The target is a CDGSH iron-sulfur domain-containing protein from Halobacteria.

Target sequence: MARLVRHDATGPRKLEEDDIDSEKGNVAICQCGLAETYPFCDGTHRTTRDERADELYVYETDEDDVRARRVVEDVVCSDE

Starting nanobody, numbered sequentially along the chain: QVQLQESGGGSVQAGGSLTLSCAASGYTDDIISMGWFRQAPGKENEGVAAISSNGYYTTYADSVKGRFTISRDNAKDTVYLRMNSLKPEDTAIYYCASRTFGRELRSLRRYWGQGTQVTVSS

Predicted starting complex, target first:
């Protein structure tokens, strides 16, 4: 499975002891790329569970769009 | 549907503090996260802070780290933005926003409050 994700950061996020949940003794890291609390998991990954392996997806995360995620059919690139 | 109601905006001198509140109502069980965005005159809307619905995880824009704190009242579906050491460049309309699962889990919805003005004078 594949998805397009925008990352704006240009450096690492360093984790400290305060990032660890004191009750659970762990920290949940976003592996889907979609969490609003990136780099930490917020449960958004649940929306990716039915992705097909042969498709590329894009998720609309910041608009009032009621549509489901979209399948990318084409990517058009330009020179810089 | 989720409705968001902001409060706590106003005018303050540089170096001062304000706390914004955002109460969520409606179908709040599907909320994934809540947060704050702001839009200053002539600038794009920018994310300020976000908190996961369980309250454990937060993130901040670099421009507000160490000065702003987002928190959540677990009992009331209310998030707060405590803003300290305010600067004139923090002047903006602040919007509460939620990210929420749609009915089909494959859709993500964002609900917005109406905005509250924060003005920081020098």
């Amino acid at each position: 499975m594949a998805r397009l994700v925008r990352h704006d950061a240009t450096g690492p996020r360093k984790l400290e002891e305060d990032d660890i949940d004191s009750e659970k003794g762990n920290v949940a890291i976003c592996q889907c790329g979609l969490a609003e609390t990136y780099p930490f998991c917020d449960g958004t990954h649940r929306t990716t569970r039915d992705e097909r392996a042969d498709e590329l997806y894009v998720y609309e995360t910041d608009e009032d769009d009621v549509r489901a995620r979209r399948v990318v059919e084409d990517v058009v690139c330009s020179d810089e | 549907q989720v409705q968001l109601q902001e409060s706590g905006g106003g005018s303050v001198q540089a170096g001062g503090s304000l706390t914004l509140s955002c109460a969520a109502s409606g179908y709040t069980d599907d909320i994934i996260s809540m947060g704050w965005f702001r839009q200053a005159p002539g600038k794009e809307n920018e994310g300020v802070a976000a908190i996961s619905s369980n309250g454990y995880y937060t993130t901040y824009a670099d421009s507000v780290k160490g000065r702003f704190t987002i928190s959540r009242d677990n009992a009331k579906d209310t998030v707060y933005l405590r803003m300290n050491s305010l600067k004139p460049e923090d002047t903006a309309i602040y919007y509460c926003a939620s990210r929420t699962f749609g009915r089909e889990l494959r859709s993500l919805r964002r609900y917005w409050g109406q905005g509250t003005q924060v003005t920081v004078s020098s």

Every structure and binding change described here is computed, not measured.

## Position 108

The first variant changes the binder's leucine 108 to arginine in CDR3, where the leucine rests against the target's Thr44. Would this mutation be worth keeping?

No, predicted binding declines. The variant cannot be placed confidently on the target, so its contacts are unknown. A long, charged side chain may fit poorly where leucine offered a compact, nonpolar surface.

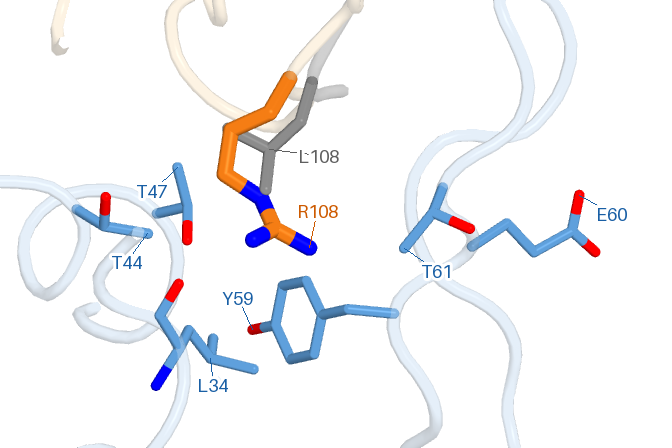
Leucine 108 to arginine near the target's Thr44 and Thr47, with the old side chain gray, the new one orange and target residues blue. Throughout, dashed lines are the polar contacts of just the one model drawn; the text goes by what most predictions agree on, which may be fewer bonds.

## Positions 58 and 99

The starting design remains the current lead. This variant changes threonine 58 to lysine in CDR2 and arginine 99 to leucine in CDR3. Thr58 grazes the target's Phe40, while Arg99 lies against its Glu36 and hydrogen-bonds to its Leu34 backbone. Does the pair compromise binding?

Yes, predicted binding weakens, and no reliable pose emerges. Leucine's side chain cannot donate a hydrogen bond, which may explain the loss, though the lysine could contribute.

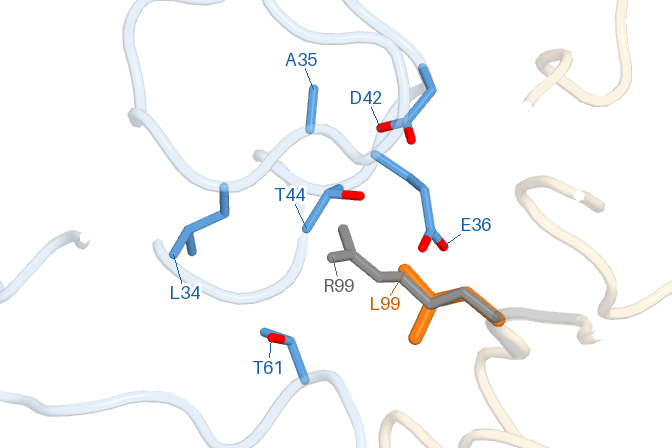
Arginine 99 to leucine, laid onto the earlier pose beside the target's Leu34 and Glu36.

## Positions 33 and 56

Next come serine 33 to tyrosine in CDR1 and tyrosine 56 to lysine in CDR2. Ser33 hydrogen-bonds to the target's Glu36, and Tyr56 leans on its Asp21. Does this undermine what the current lead does well?

Yes, the predictions say it does, and the placement is uncertain. Lysine ought to complement an aspartate, so crowding by the new tyrosine is plausible, but the effects cannot be separated.

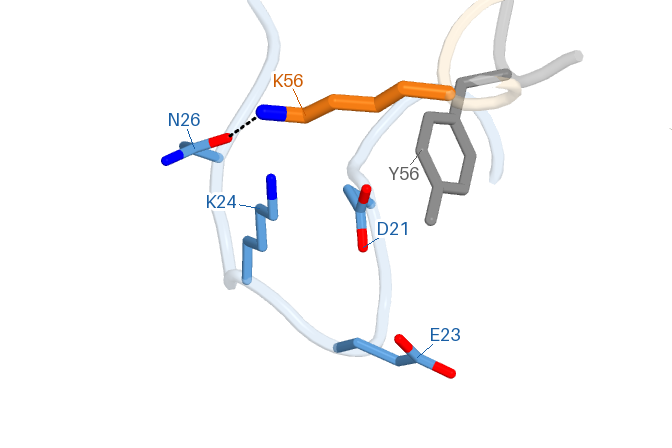
Tyrosine 56 to lysine near the target's Asp21 and Asn26.

## Positions 109 and 110

In CDR3, arginine 109 to lysine accompanies arginine 110 to serine. Arg109 brushes the target's Asp65 and Val66, and Arg110 forms a salt bridge with its Glu36. Could these mutations boost binding?

No, they are predicted to reduce it, leaving no dependable pose. Lysine preserves a positive charge and serine does not, making the salt bridge the likelier casualty.

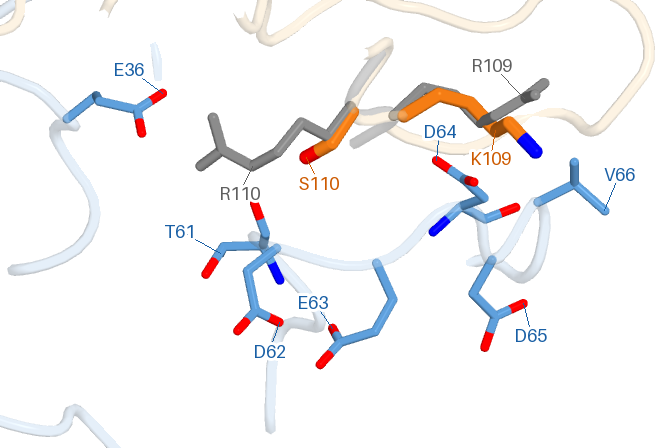
Arginine 109 to lysine and arginine 110 to serine, laid onto the earlier pose near the target's Glu36, Asp65 and Val66.

## Positions 107 and 110

This variant pairs serine 107 to glutamate with arginine 110 to asparagine. Ser107 sits lightly against the target's Thr47, Val66 and Ala68, while Arg110 pairs with its Glu36. Does binding go up, go down or stay flat?

Down, in a prediction that settles on no clear arrangement. Removing a positive charge and adding a negative one probably suits this acidic target poorly.

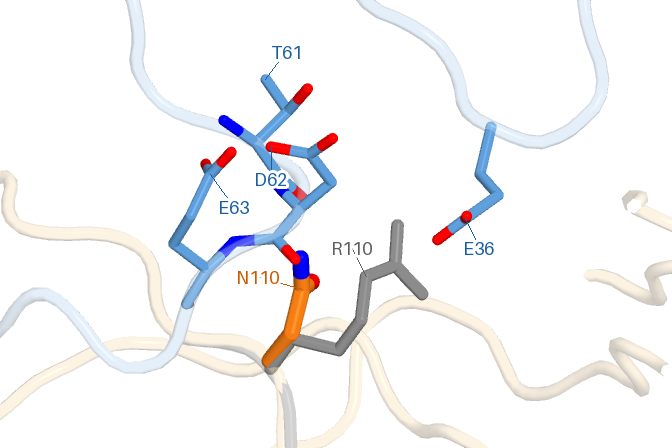
Arginine 110 to asparagine, laid onto the earlier pose near the target's Glu36 and Glu63.

## Positions 52 and 101

Here the mutations are serine 52 to tyrosine in CDR2 and phenylalanine 101 to glutamine in CDR3. Ser52 touches the target's Asp42, and Phe101 covers its helical Thr44 and Arg46. Should affinity rise or fall?

It is expected to fall, and the pose is unreliable. Tyrosine may overfill the serine's space, or glutamine may be a poor substitute for a flat ring.

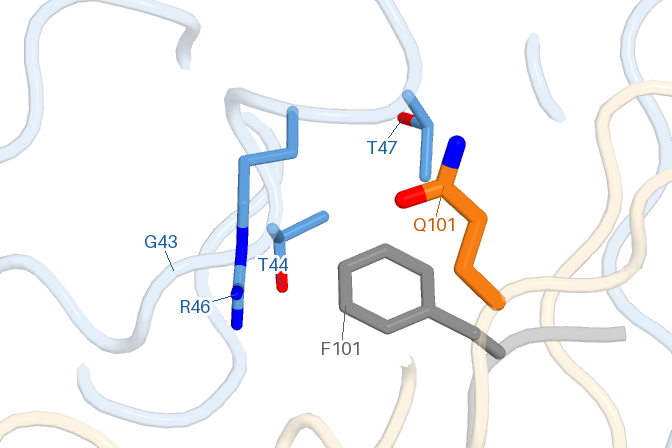
Phenylalanine 101 to glutamine near the target's Thr44 and Arg46.

## Positions 52 and 105

Now serine 52 to arginine joins leucine 105 to alanine in CDR3. Ser52 adjoins the target's Asp42, and the Leu105 backbone hydrogen-bonds to its Thr47. Is this pair worth adopting?

No, modelled binding drops, with no trustworthy placement. Both large replacements for Ser52 have fared poorly, hinting at limited room, although each came with another mutation.

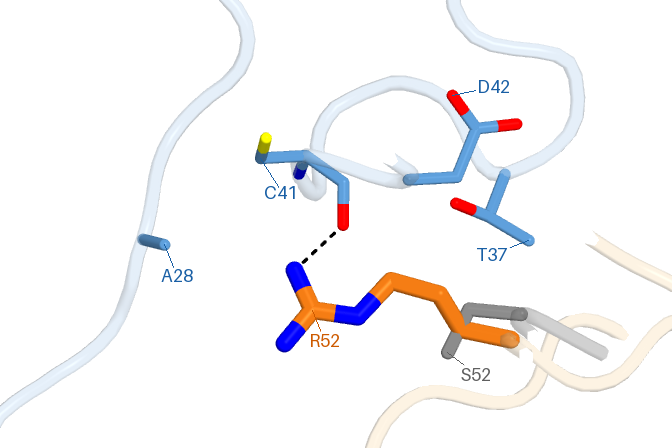
Serine 52 to arginine near the target's Thr37 and Asp42.

## Positions 51, 58 and 99

This variant combines isoleucine 51 to methionine, threonine 58 to lysine and arginine 99 to methionine. The first two, in CDR2, skim the target's Thr37 and Phe40 respectively, while Arg99 engages its Leu34 and Glu36. Is binding compromised?

Yes, computed binding is weaker and the pose unresolved. Methionine offers length without arginine's charge or hydrogen-bond donors. Lys58 is present again, however, so the cause remains ambiguous.

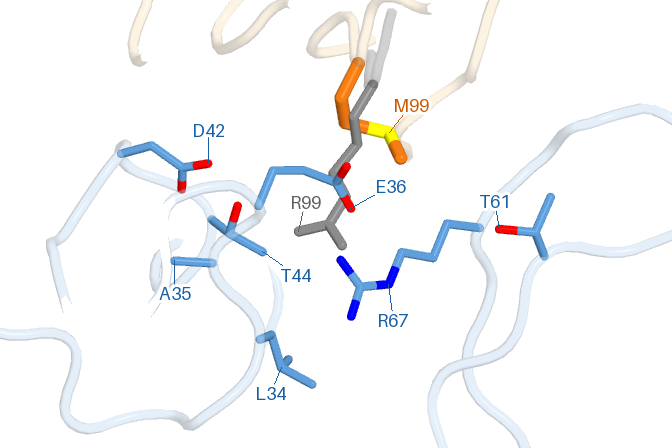
Arginine 99 to methionine near the target's Leu34 and Glu36.

## Positions 32 and 59

Still on the starting design, isoleucine 32 to leucine in CDR1 comes with threonine 59 to asparagine in CDR2. Ile32 rests on the target's Asp42, and Thr59 on its Thr37. Does this undermine the existing interface?

No, it is predicted to strengthen it, and the variant becomes the current lead. Leu32 settles against the target's Gly43 and Thr44, while the binder's Ser33 gains a hydrogen bond to Asp42. Asn59 keeps the Thr37 contact and hydrogen-bonds to the target's Tyr38 backbone. Some other contacts slip, but the new polar pairings may outweigh them. Neither mutation can be credited alone.

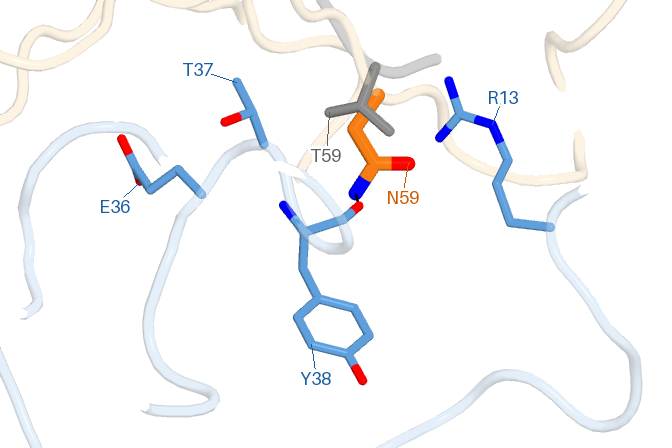
Threonine 59 to asparagine beside the target's Thr37 and Tyr38.

## Position 106

With Leu32 and Asn59 carried forward, the next mutation is arginine 106 to leucine in CDR3. The arginine's backbone hydrogen-bonds to the target's Thr47. Could leucine boost binding?

Yes, predicted binding improves, making this the current lead. Leu106 keeps that bond, adds a backbone hydrogen bond to the target's Arg67, and nestles against its Arg49 and Asp50. The binder's Leu108 also pairs backbones with the target's Val66. Although the target is acidic overall, this patch holds several arginines, so removing a positive charge may let the loop settle closer.

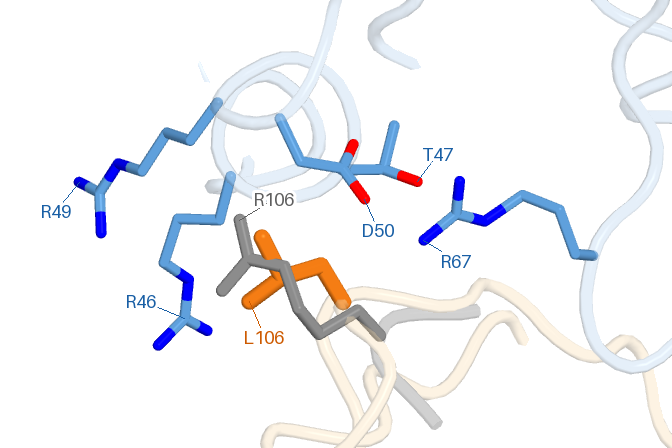
Arginine 106 to leucine among the target's Thr47, Arg49, Asp50 and Arg67.

## Positions 106 and 107

Leucine 106 to isoleucine now accompanies serine 107 to asparagine. Leu106 contacts the target's Thr47, Arg49, Asp50 and Arg67, and Ser107 lies against its Val66. Which way does binding move?

Sharply down, in the prediction. Ile106 keeps the Thr47 bond and touches Asp50 and Arg69, while Asn107 only grazes Thr47. The loop's backbone bonds to the target's Val66 and Arg67 disappear. Isoleucine's branch near the backbone, or asparagine's extra bulk, may distort the loop.

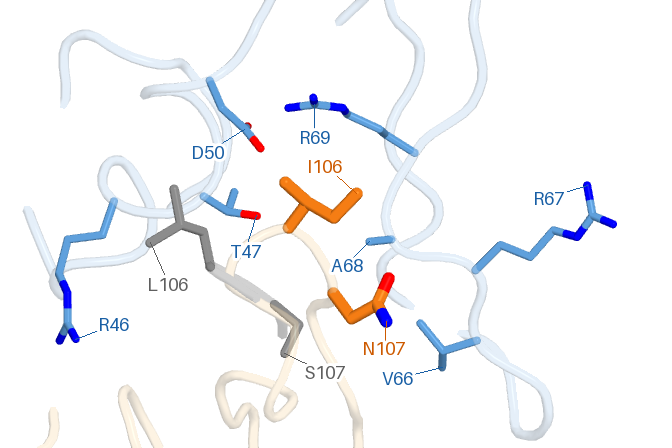
Leucine 106 to isoleucine and serine 107 to asparagine near the target's Thr47, Val66 and Arg67.

## Positions 33, 50 and 56

The lead, still carrying Leu106, receives serine 33 to asparagine, alanine 50 to tyrosine and tyrosine 56 to arginine. Ser33 hydrogen-bonds to the target's Glu36 and Asp42, Ala50 in CDR2 touches Glu36, and Tyr56 touches Asp21. Should this enhance or reduce affinity?

It is expected to enhance it, and all three mutations enter the current lead. Asn33 retains both hydrogen bonds, and Tyr50 lies against Glu36. Arg56 forms a salt bridge with Asp21 and hydrogen-bonds to the target's Asn26 backbone. That charge pairing is an appealing explanation, though it is not tested alone.

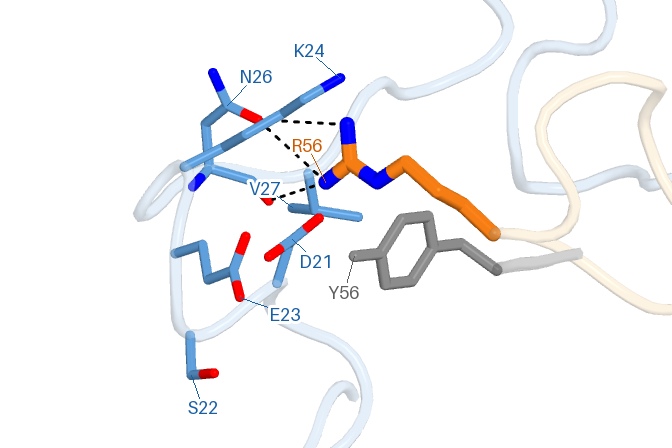
Tyrosine 56 to arginine beside the target's Asp21 and Asn26.

## Positions 56 and 109

This variant couples arginine 56 to tyrosine with arginine 109 to serine. Arg56 holds the target's Asp21 and Asn26, and Arg109 now rests on its Asp64 and Asp65. Would these mutations be worth keeping?

No, predicted binding falls steeply, and no credible pose remains. Both remove positive charge beside aspartates, probably weakening separate parts of the interface at once.

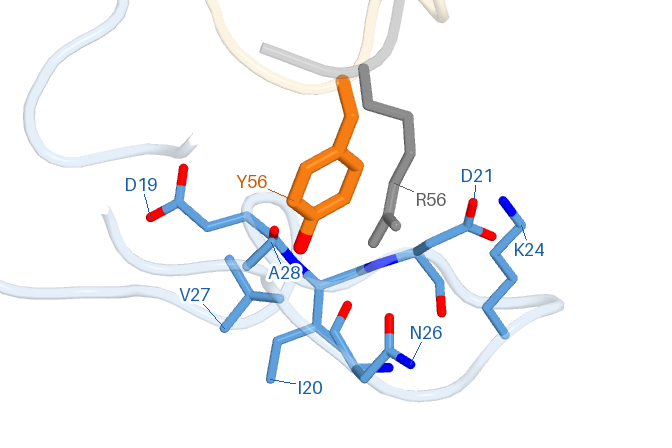
Arginine 56 to tyrosine, laid onto the earlier pose near the target's Asp21 and Asn26.

## Position 99

Arginine 99 to leucine is now tried alone. In the current lead, Arg99 forms a salt bridge with the target's Glu36 and hydrogen-bonds to its Thr44 and Leu34 backbone. Does the mutation compromise binding?

Yes, severely, according to the prediction. Leu99 makes only glancing contact with Glu36 and Thr44, and the polar interactions vanish. This isolated result suggests that the site needs arginine's charge and hydrogen bonding, consistent with the earlier leucine and methionine variants.

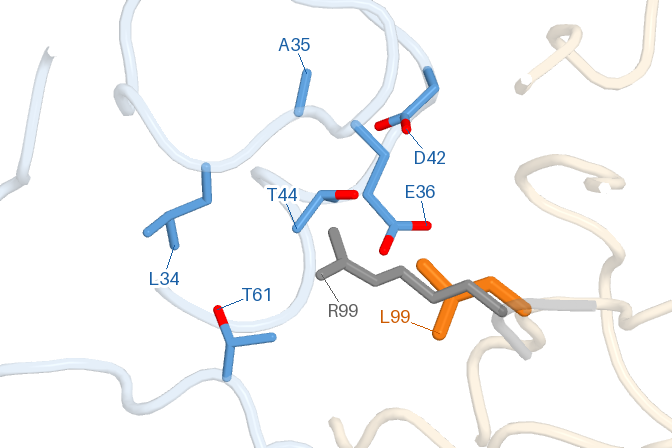
Arginine 99 to leucine among the target's Leu34, Glu36 and Thr44.

## Position 51

Next is isoleucine 51 to leucine, at a residue that just reaches the target's Thr37. Does it undermine the current lead?

No, predicted binding keeps pace, and the lead stays unchanged. Leu51 makes the same faint contact, so a similar nonpolar side chain probably matters little here. Elsewhere, the target's Arg46 gains a salt bridge with the binder's Asp30 but also comes near its like-charged Arg103.

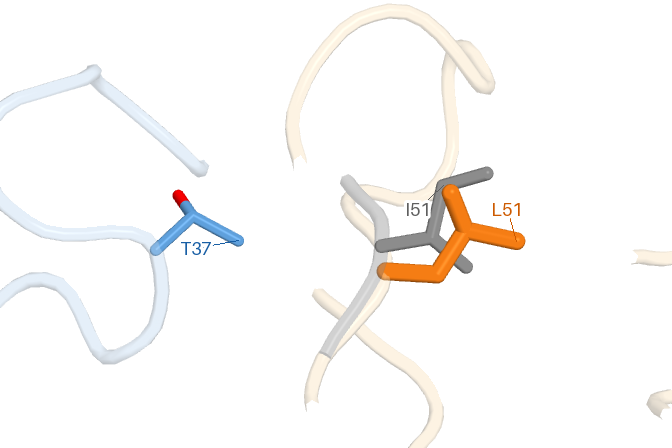
Isoleucine 51 to leucine near the target's Thr37.

## Positions 50 and 110

Tyrosine 50 to histidine comes with arginine 110 to asparagine. Both original residues meet the target's Glu36, Tyr50 through packing and Arg110 through a salt bridge. Could the pair boost binding?

No, a large loss is predicted. His50 still touches Glu36, but Asn110 instead hydrogen-bonds to the target's backbone at Thr61 and Glu63. These bonds apparently cannot replace the charge pair, although histidine may share responsibility.

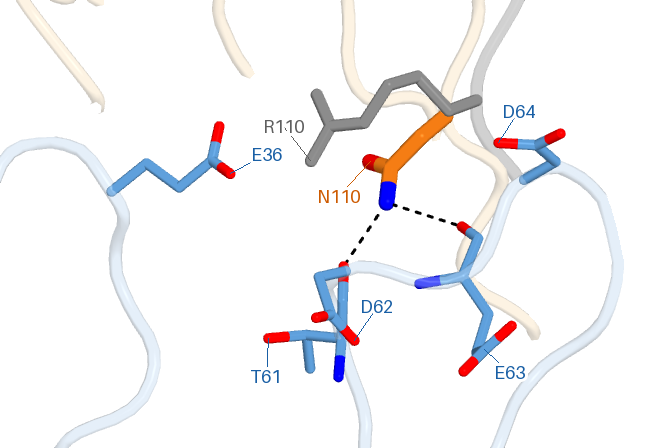
Arginine 110 to asparagine near the target's Glu36, Thr61 and Glu63.

## Positions 32, 33 and 56

Leucine 32 to isoleucine, asparagine 33 to serine and arginine 56 to tyrosine restore starting residues. Leu32 touches the target's Gly43 and Thr44, Asn33 bonds to Glu36 and Asp42, and Arg56 to Asp21 and Asn26. Is binding up, down or flat?

Down, as modelled. Ser33 preserves both hydrogen bonds, but Ile32 loses Gly43, and Tyr56 merely rests on Asp21. Losing the arginine's salt bridge and hydrogen bond seems the likeliest cause.

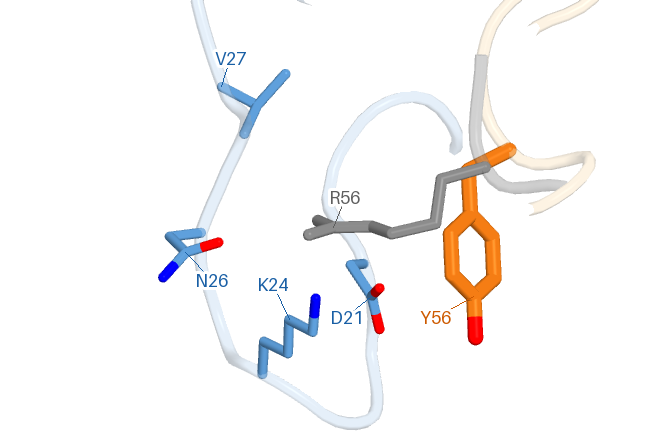
Arginine 56 to tyrosine beside the target's Asp21 and Asn26.

## Positions 33, 99 and 106

This variant combines asparagine 33 to serine, arginine 99 to leucine and leucine 106 to valine. Asn33 and Arg99 both engage the target's Glu36, while Leu106 contacts its Thr47 and Asp50. Should affinity strengthen or weaken?

It is expected to weaken greatly, and the binder's position becomes uncertain. Leu99 alone brings a large predicted loss, so little can be learned about the other mutations.

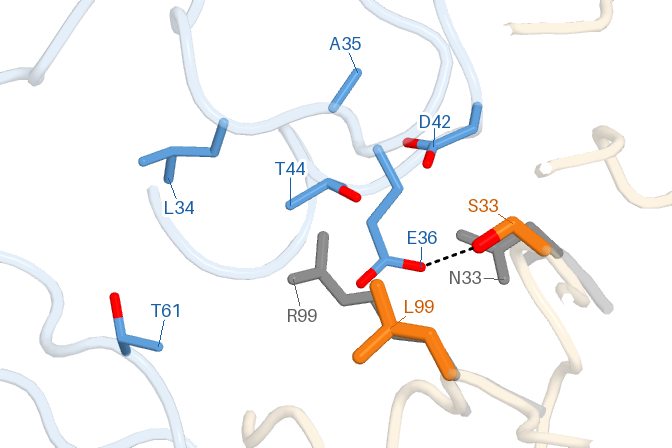
Arginine 99 to leucine and asparagine 33 to serine near the target's Glu36 and Asp42.

## Positions 50 and 106

Here tyrosine 50 to alanine joins leucine 106 to proline. Tyr50 lies against the target's Glu36, while Leu106 touches its Asp50 and bonds through the backbone to its Thr47. Is this worth adopting?

No, predicted binding declines. Ala50 scarcely reaches Glu36 and Thr37, and Pro106 shifts to the target's Val66 and Ala68, losing the Thr47 bond. Proline's rigidity and missing backbone NH may disrupt the loop, while alanine offers less surface.

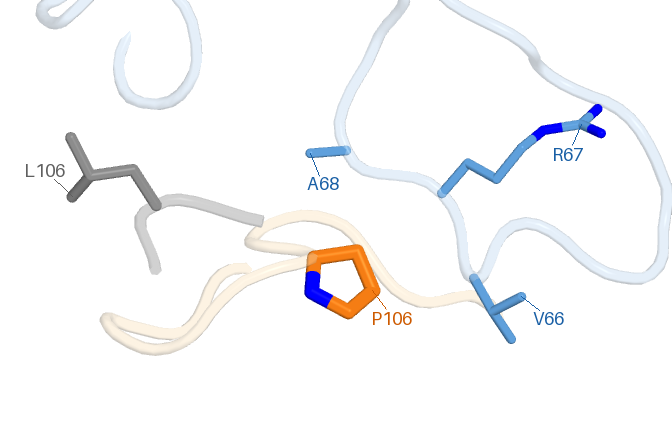
Leucine 106 to proline near the target's Val66 and Ala68, with the old binder laid onto the new pose.

## What the predictions favor

The best design carries Leu32, Asn33, Tyr50, Arg56, Asn59 and Leu106. Its predicted binding is far better than the starting design's, with moderate confidence in the interface.

Final sequence: QVQLQESGGGSVQAGGSLTLSCAASGYTDDILNMGWFRQAPGKENEGVAYISSNGRYTNYADSVKGRFTISRDNAKDTVYLRMNSLKPEDTAIYYCASRTFGRELLSLRRYWGQGTQVTVSS

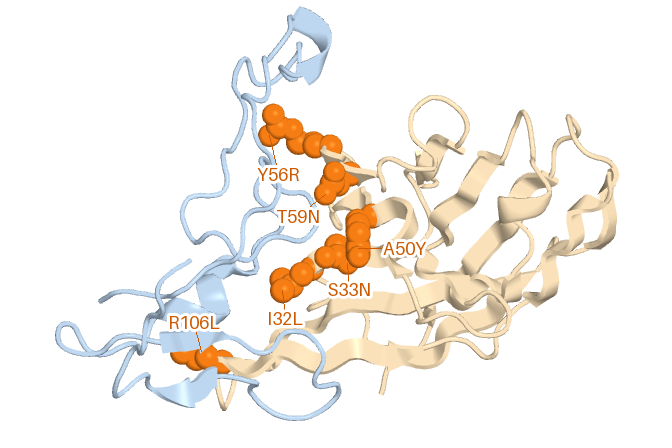
The final complex, with the target pale blue, the binder pale orange and the changed side chains as orange spheres.

The predictions favor a binder that surrounds the target's Glu36, with arginines at 99 and 110 supplying salt bridges, Asn33 a hydrogen bond and Tyr50 packing. Arg99 has the strongest evidence. Arg56 and Arg109 appear to suit the target's outlying aspartates, Asn59 bonds to its exposed loop backbone, and the unchanged Tyr57 lies across its Val27, Ala28, Thr37 and Phe40.

Along the target's helix from Thr44 to Arg49, the predictions favor nonpolar side chains: the binder's Leu32, Phe101, Leu106 and Leu108, with CDR3 shaped to make backbone hydrogen bonds. They disfavor arginine at 106 or 108 and the loss of positive charge facing Glu36 or Asp21. More tentatively, because these mutations never come alone, they discourage large side chains at 52, tyrosine at 33, and isoleucine or proline at 106.